# A nanobody against a cytosolic protein from Eubacteriales

Our starting design was a nanobody of 123 residues, and the calculation could not settle on how it sat against its target, a cytosolic protein from Eubacteriales.

Here is the target sequence, which may be a single domain of that protein: MTHSSVGDFTYNPKTGAVSKMKGGGHGQANIEFLEANGLEYNIVKVYDNGVRIGNIPDHKVKAKRTGTNQSWFPESWSESDIAKAGAYIGNLLENVNAADGVTVFGNYNGVRVGVIRTNGRISTIFPDAASQP

And here is the starting nanobody: DVQLVESGGGLVQPGGSLRLSCAASGFISSLRVMGWFRQAPGKEREFIGAIIVRYGVTFYAVSVKGRFTISRDNSKNTLYLQMNSLRPEDTAVYYCAASTGRKIRSAEDITYWGQGTLVTVSS

The two are predicted to dock like this:
Amino acid sequence: MTHSSVGDFTYNPKTGAVSKMKGGGHGQANIEFLEANGLEYNIVKVYDNGVRIGNIPDHKVKAKRTGTNQSWFPESWSESDIAKAGAYIGNLLENVNAADGVTVFGNYNGVRVGVIRTNGRISTIFPDAASQP
Amino acid sequence: DVQLVESGGGLVQPGGSLRLSCAASGFISSLRVMGWFRQAPGKEREFIGAIIVRYGVTFYAVSVKGRFTISRDNSKNTLYLQMNSLRPEDTAVYYCAASTGRKIRSAEDITYWGQGTLVTVSS
Repeated sequence: MTHSSVGDFTYNPKTGAVSKMKGGGHGQANIEFLEANGLEYNIVKVYDNGVRIGNIPDHKVKAKRTGTNQSWFPESWSESDIAKAGAYIGNLLENVNAADGVTVFGNYNGVRVGVIRTNGRISTIFPDAASQP
Repeated sequence: DVQLVESGGGLVQPGGSLRLSCAASGFISSLRVMGWFRQAPGKEREFIGAIIVRYGVTFYAVSVKGRFTISRDNSKNTLYLQMNSLRPEDTAVYYCAASTGRKIRSAEDITYWGQGTLVTVSS
């Protein structure tokens, strides 16, 4: 579950320093990793259920550098919680046959969760930045 | 306060392996990140790698990535550095480091240092 929790990064090939975030990174472990390596993140809004949305200025994806297009699960959610949410939502009857790359949604433990499949397997699990209960 | 005590240094031939230990004691609940630095004669302390204590996430300097592995035994409050495929340029005093802050990649970020343990890689 490293992609959806910690996220993926690029590294400076000469120094080994973390350079930019590539994607994923929806768990509290992402925030801890950003802080440990000196990368900025901004939490713009916290939903009542603890979901956080904001941005990461050192993100490779331009849309994630400002605004509220990055989302994080509540701080209390572990990597296991994220994985369980993804499995539950992705395997709901209405979602289980979704094509690769299609985002499906559902609610798990009070959080509206998005799930994307890649190569037939659940690959990305994130809290919906636009709508929470 | 926190005390860090390294052990496991020694003499090893090129291509060999060595495992360093760092026993942490005291107010260790304050620690957020732990890691390893090394200092070769006449050089500044160099970041080797670190672990985020709460999540067990590791990251490494490019010079050691793929050869060195950091792990932690929470029940013993001990940080490990497994060093494989050792080279003469890995010869240095290795320091355990810990921070109560959010950063660890530079010596200025470190709150607590161990005493160091010498690793010599030579034929």

Every structure and outcome here was computed, and none was measured. Residues are numbered sequentially along each chain, without an antibody scheme. Each step made one change to the parent, meaning the best design so far, and was judged against it.

## The CDR2 and CDR3 loops

Let's begin in CDR2, the binder's second variable loop, with threonine in place of Tyr55. With the parent's placement uncertain, the tyrosine had no known partners. Predicted binding was weaker, and the starting design remained the parent. The variant had no reliable pose either, so we can only suspect that a short, branched side chain was a poor substitute for a ring.

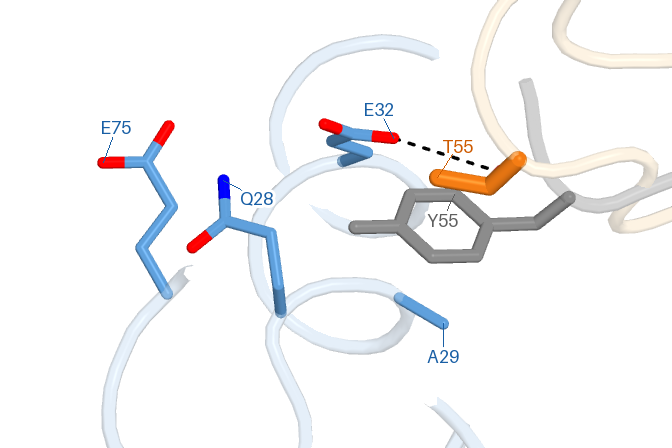
Threonine in place of Tyr55, with the old side chain in gray, the new one in orange, and target Gln28, Ala29, Glu32 and Glu75 in blue. Here and below, any dashes link polar atoms that lie close in one sampled model; the discussion ignores those that don't recur across predictions.

Over in CDR3, the next step put alanine in place of Lys103, whose contacts were also unknown. This was predicted to be neutral, and the parent kept its lysine. The pose stayed unresolved, but the result suggested that the long, charged side chain was contributing little.

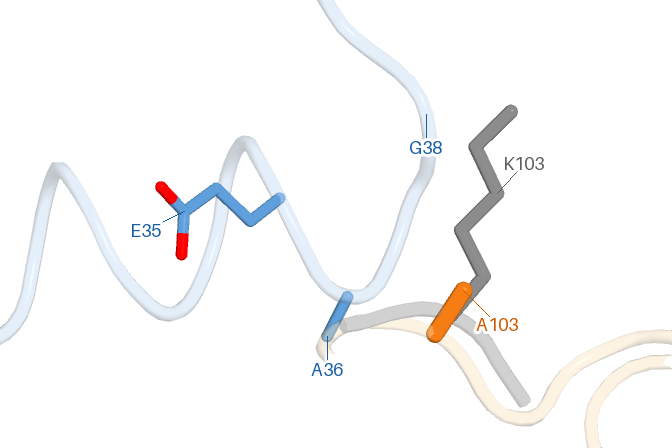
Alanine in place of Lys103, shown with target Glu35, Ala36 and Gly38.

Two residues along came methionine in place of Arg105, another side chain without an assignable partner. The variant was a poorer predicted binder and was dropped. Methionine is long and flexible but uncharged, so arginine's charge or hydrogen bonding may have mattered, though no dependable structure showed it.

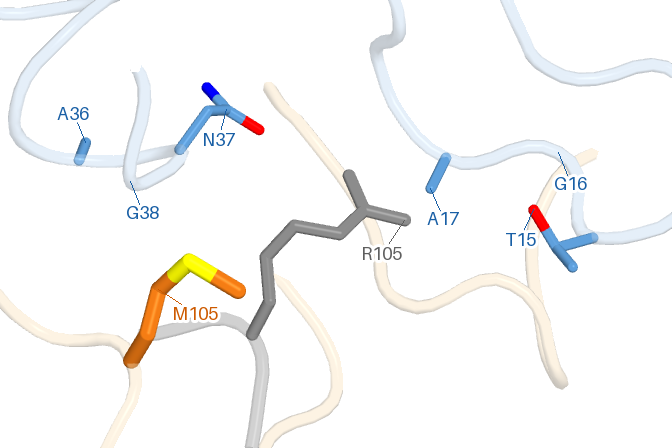
Methionine in place of Arg105, shown with target Thr15, Gly16, Ala36 and Asn37.

Still in CDR3, we had tyrosine in place of Arg102, whose position against the target was undefined. The calculation disfavored it, and the arginine stayed. There were no trustworthy contacts to tell us whether the cost came from losing the charge or adding a rigid ring.

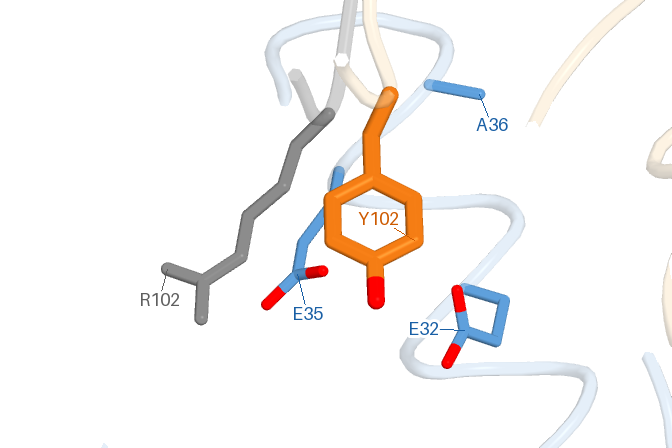
Tyrosine in place of Arg102, shown with target Glu32, Glu35 and Ala36.

The same ring then went in next door, as tyrosine in place of Lys103. This design was less likely to bind, by the model, and was set aside with its pose unsettled. Since alanine had removed the charge at no apparent cost, bulk or shape seemed the likelier problem.

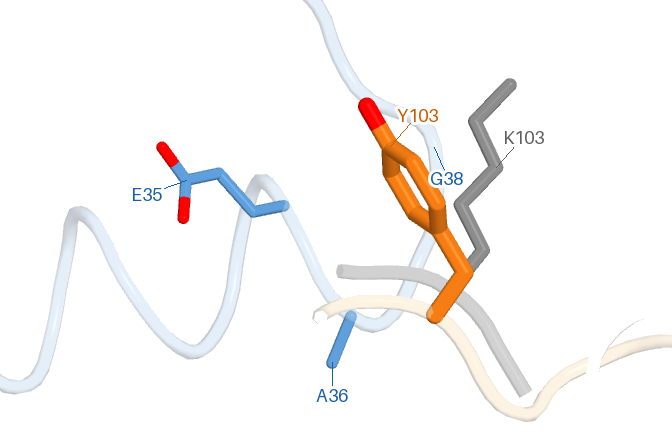
Tyrosine in place of Lys103, shown with target Glu35, Ala36 and Gly38.

Back in CDR2, asparagine in place of Arg54 exchanged a long cation with unknown partners for a short, neutral amide. The change was predicted to be deleterious and was not kept. The placement remained doubtful, but perhaps polarity alone could not replace arginine's reach and charge.

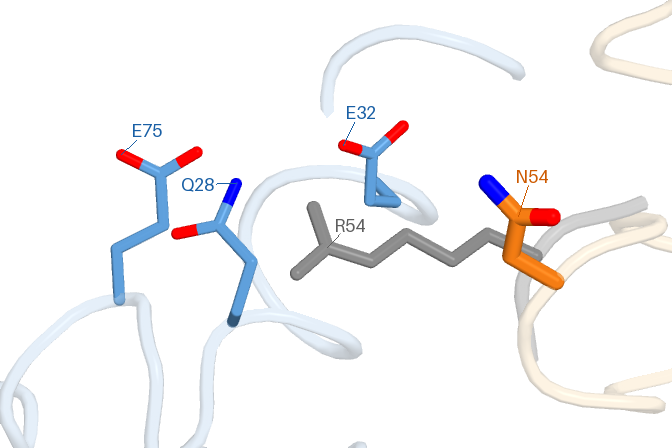
Asparagine in place of Arg54, shown with target Gln28, Glu32 and Glu75.

Next came histidine in place of Arg102 in CDR3, offering a compact ring that is mostly uncharged at neutral pH. Predicted binding was weaker, so the parent stood. No clear pose emerged, although histidine and tyrosine together hinted that this position preferred a flexible, positive side chain.

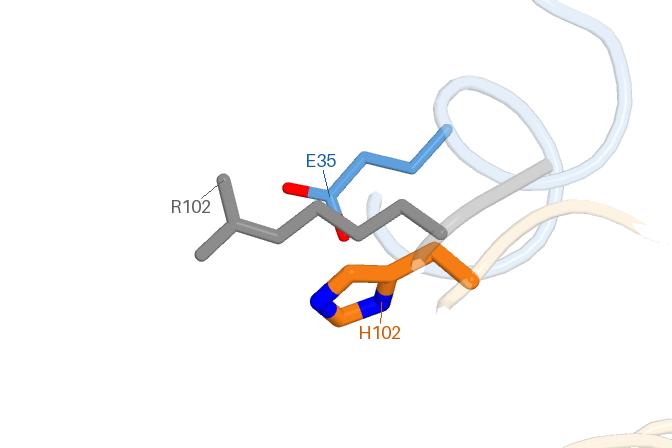
Histidine in place of Arg102, shown with target Glu35.

Glutamine in place of Lys103 kept much of that CDR3 residue's length and polarity while removing its charge. It gave a poorer predicted binder and was discarded. Aromatic bulk therefore could not be the whole story here, and without reliable contacts the difference from alanine went unexplained.

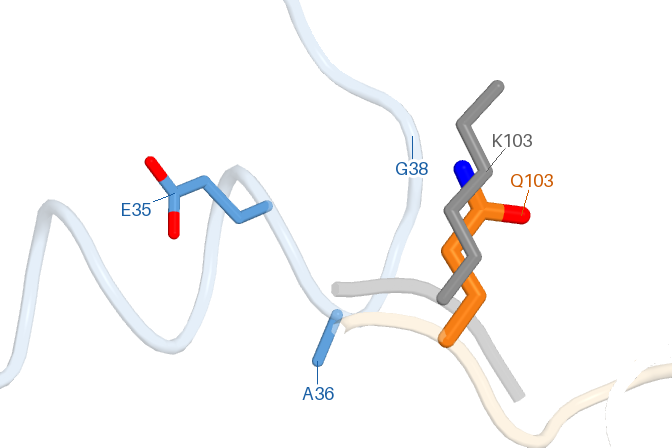
Glutamine in place of Lys103, shown with target Glu35, Ala36 and Gly38.

At the same site, phenylalanine in place of Lys103 introduced a purely hydrophobic ring. This was disfavored by the calculation, and lysine remained. The binder still lacked a definite placement, but with both rings faring poorly, tyrosine's hydroxyl was unlikely to have been the sole trouble.

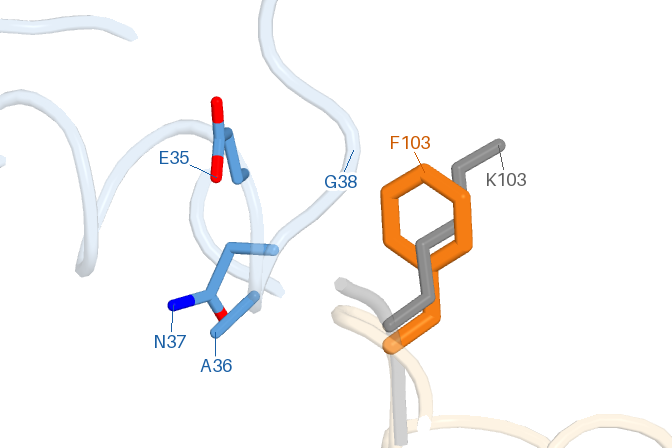
Phenylalanine in place of Lys103, shown with target Glu35, Ala36, Asn37 and Gly38.

In CDR2, isoleucine in place of Arg54 swapped the charged side chain for a branched hydrocarbon. By the model, the variant was less likely to bind, and it went no further. Its contacts were uncertain, but a polar and a nonpolar replacement had now both lost to arginine, which suggested a need for length or charge.

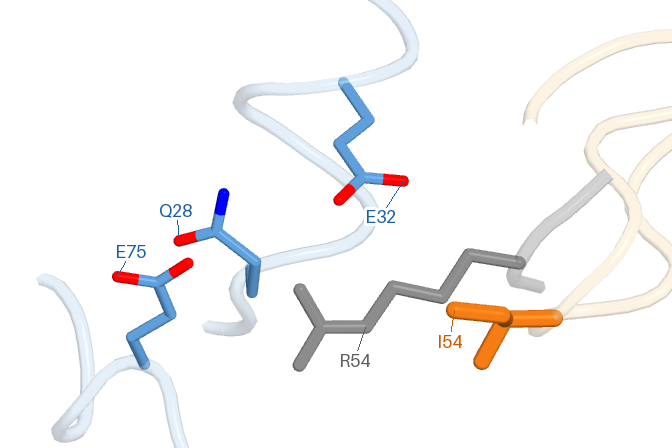
Isoleucine in place of Arg54, shown with target Gln28, Glu32 and Glu75.

Further along CDR2 came threonine in place of Phe59, whose ring had no established partners in this parent. Predicted binding was weaker, and phenylalanine was retained. A loss of hydrophobic surface was a plausible cause, though there was no firm pose to check it against.

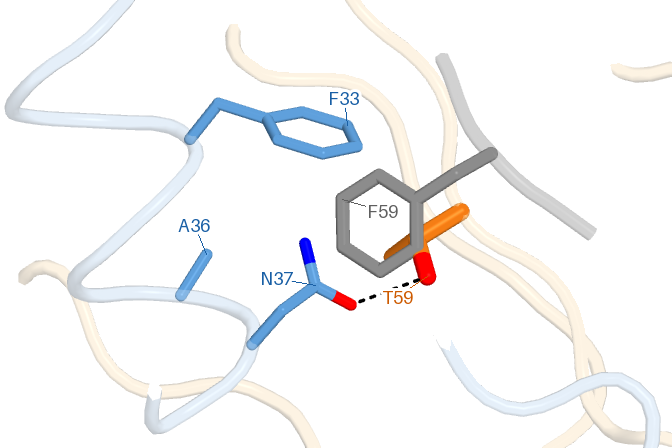
Threonine in place of Phe59, shown with target Phe33, Ala36 and Asn37.

## Charged side chains in CDR1 and CDR3

Now to CDR1, where glutamate in place of the binder's Arg32 reversed the charge of a residue with undetermined contacts. The reversal was predicted to be deleterious, leaving the starting design as parent. The pose was again unclear, so repulsion from an acidic part of the target was only a possibility.

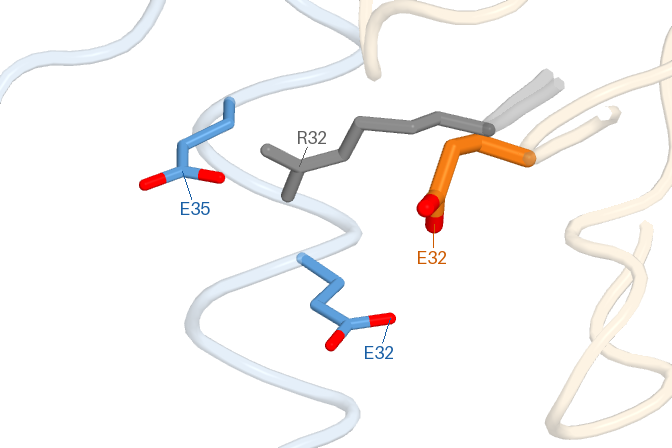
Glutamate in place of the binder's Arg32, shown with the target's Glu32 and Glu35.

In CDR3, lysine in place of Arg102 kept the positive charge on a slimmer side chain, at a site whose partners were still undefined. Predicted binding was stronger, and this variant became the parent.

Now we had a credible pose. Lys102 lay against target Glu35 and formed a salt bridge with it, while its backbone hydrogen-bonded to the backbone of target Ala36. Both target residues belonged to a helix. An acidic partner would account for the results with tyrosine and histidine. Arginine is positive too, so lysine's advantage may have come from its smaller tip fitting more easily beside the helix.

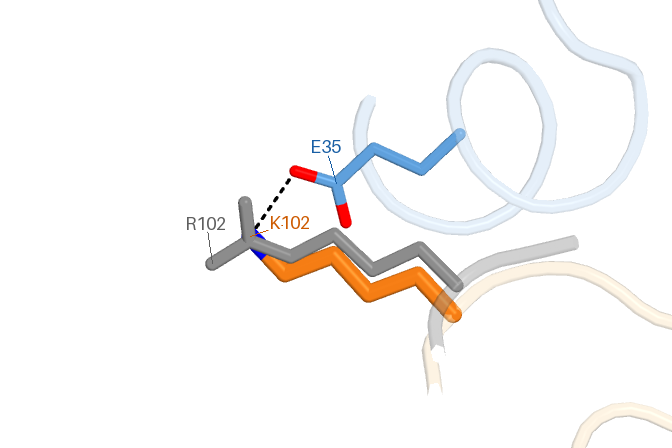
Lysine in place of Arg102, shown with target Glu35.

## CDR2 and the target helix

With Lys102 carried forward, the next step put valine in place of Phe59. In the parent, this CDR2 ring rested on target Phe33, Ala36 and Asn37. The variant was a far poorer predicted binder and was rejected.

The model could no longer place the nanobody with any certainty. Valine is hydrophobic but, like threonine, short and branched, so the two results suggested that this stretch of helix called for the reach and broad face of a ring.

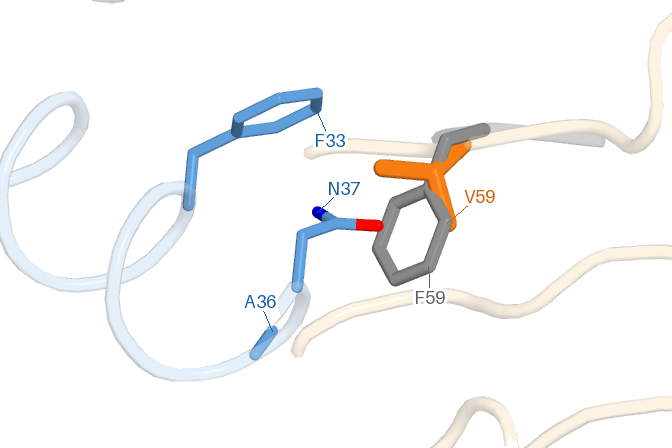
Valine in place of Phe59, shown with target Phe33, Ala36 and Asn37.

Then came phenylalanine in place of Tyr55, removing the hydroxyl from a CDR2 ring that lay against target Gln28, Ala29 and Glu32. The calculation favored this by a large margin, and it became the parent.

Phe55 touched the same target residues. Elsewhere, binder Arg54 gained a hydrogen bond to the backbone of target Glu75, and binder Ile104 gained a backbone-to-backbone hydrogen bond with target Ala36. Binder Arg105 lost its hydrogen bond to target Asn37. Burying a hydroxyl without a good partner is costly, so removing it may have let the binder settle more snugly. Threonine, by contrast, had given up the ring altogether.

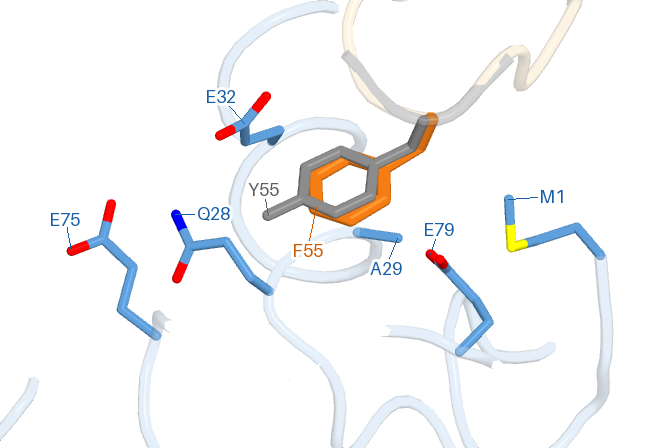
Phenylalanine in place of Tyr55, shown with target Gln28, Ala29, Glu32 and Glu75.

## CDR3 at the end of the helix

On the parent carrying Lys102 and Phe55, we had phenylalanine in place of Ile104, the residue whose backbone bonded to that of target Ala36. The change was predicted to be beneficial and was kept.

Phe104 preserved the backbone hydrogen bond, while binder Arg54 lost a salt bridge with target Glu75. Those contacts did not explain the gain. The ring may have helped support the loop's shape, but that was conjecture.

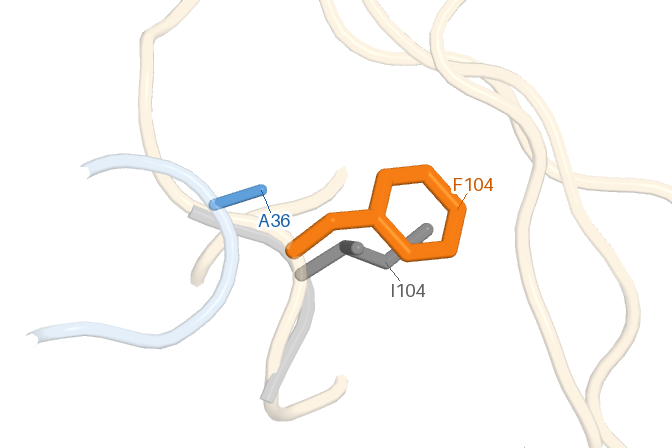
Phenylalanine in place of Ile104, shown with target Ala36.

## The interface as a whole

The best design of the series combined Phe55, Lys102 and Phe104. It was a far better predicted binder than the start, and its interface was modelled with confidence.

Here is its sequence: DVQLVESGGGLVQPGGSLRLSCAASGFISSLRVMGWFRQAPGKEREFIGAIIVRFGVTFYAVSVKGRFTISRDNSKNTLYLQMNSLRPEDTAVYYCAASTGKKFRSAEDITYWGQGTLVTVSS

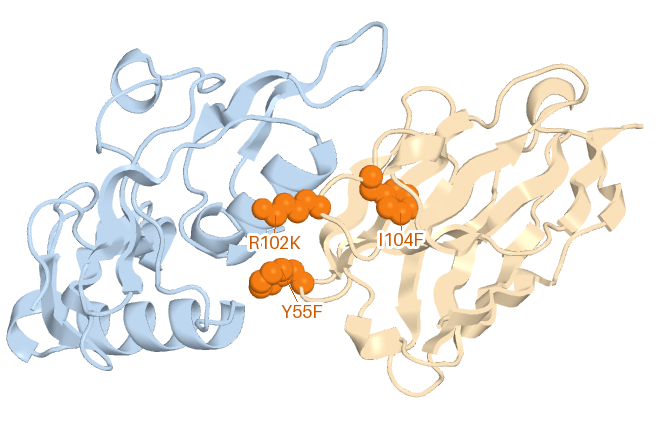
The whole final complex, with the target in pale blue, the binder in pale orange, and the side chains that differ from the start as orange spheres.

So what did this target want from a binder? The predictions favored hydrophobic cover along its helix from Gln28 to Asn37, with phenylalanine at binder positions 55 and 59. Binder Ile52 and Val57 added packing around target Phe33, and framework Val62 met the target loop at Thr15 and Gly16, although those binder residues were never varied.

Around that patch, the predictions favored positive side chains. Binder Arg32 paired with target Glu32, binder Lys102 paired with target Glu35, and binder Arg54 reached the backbone of target Glu75. In CDR3, Arg105 rested on target Asn37, while the backbones of Lys102 and Phe104 both bonded to target Ala36.

By the model, the things to avoid were short, branched side chains at binder positions 55 and 59, a hydroxyl on the ring at 55, a negative charge at 32, and the neutral replacements tried at 54, 102 and 105. Position 103 tolerated alanine, but not glutamine or either ring. Many of those comparisons lacked a reliable pose, so the best-supported advice from the predictions is to keep phenylalanine rings against the helix and a lysine beside target Glu35.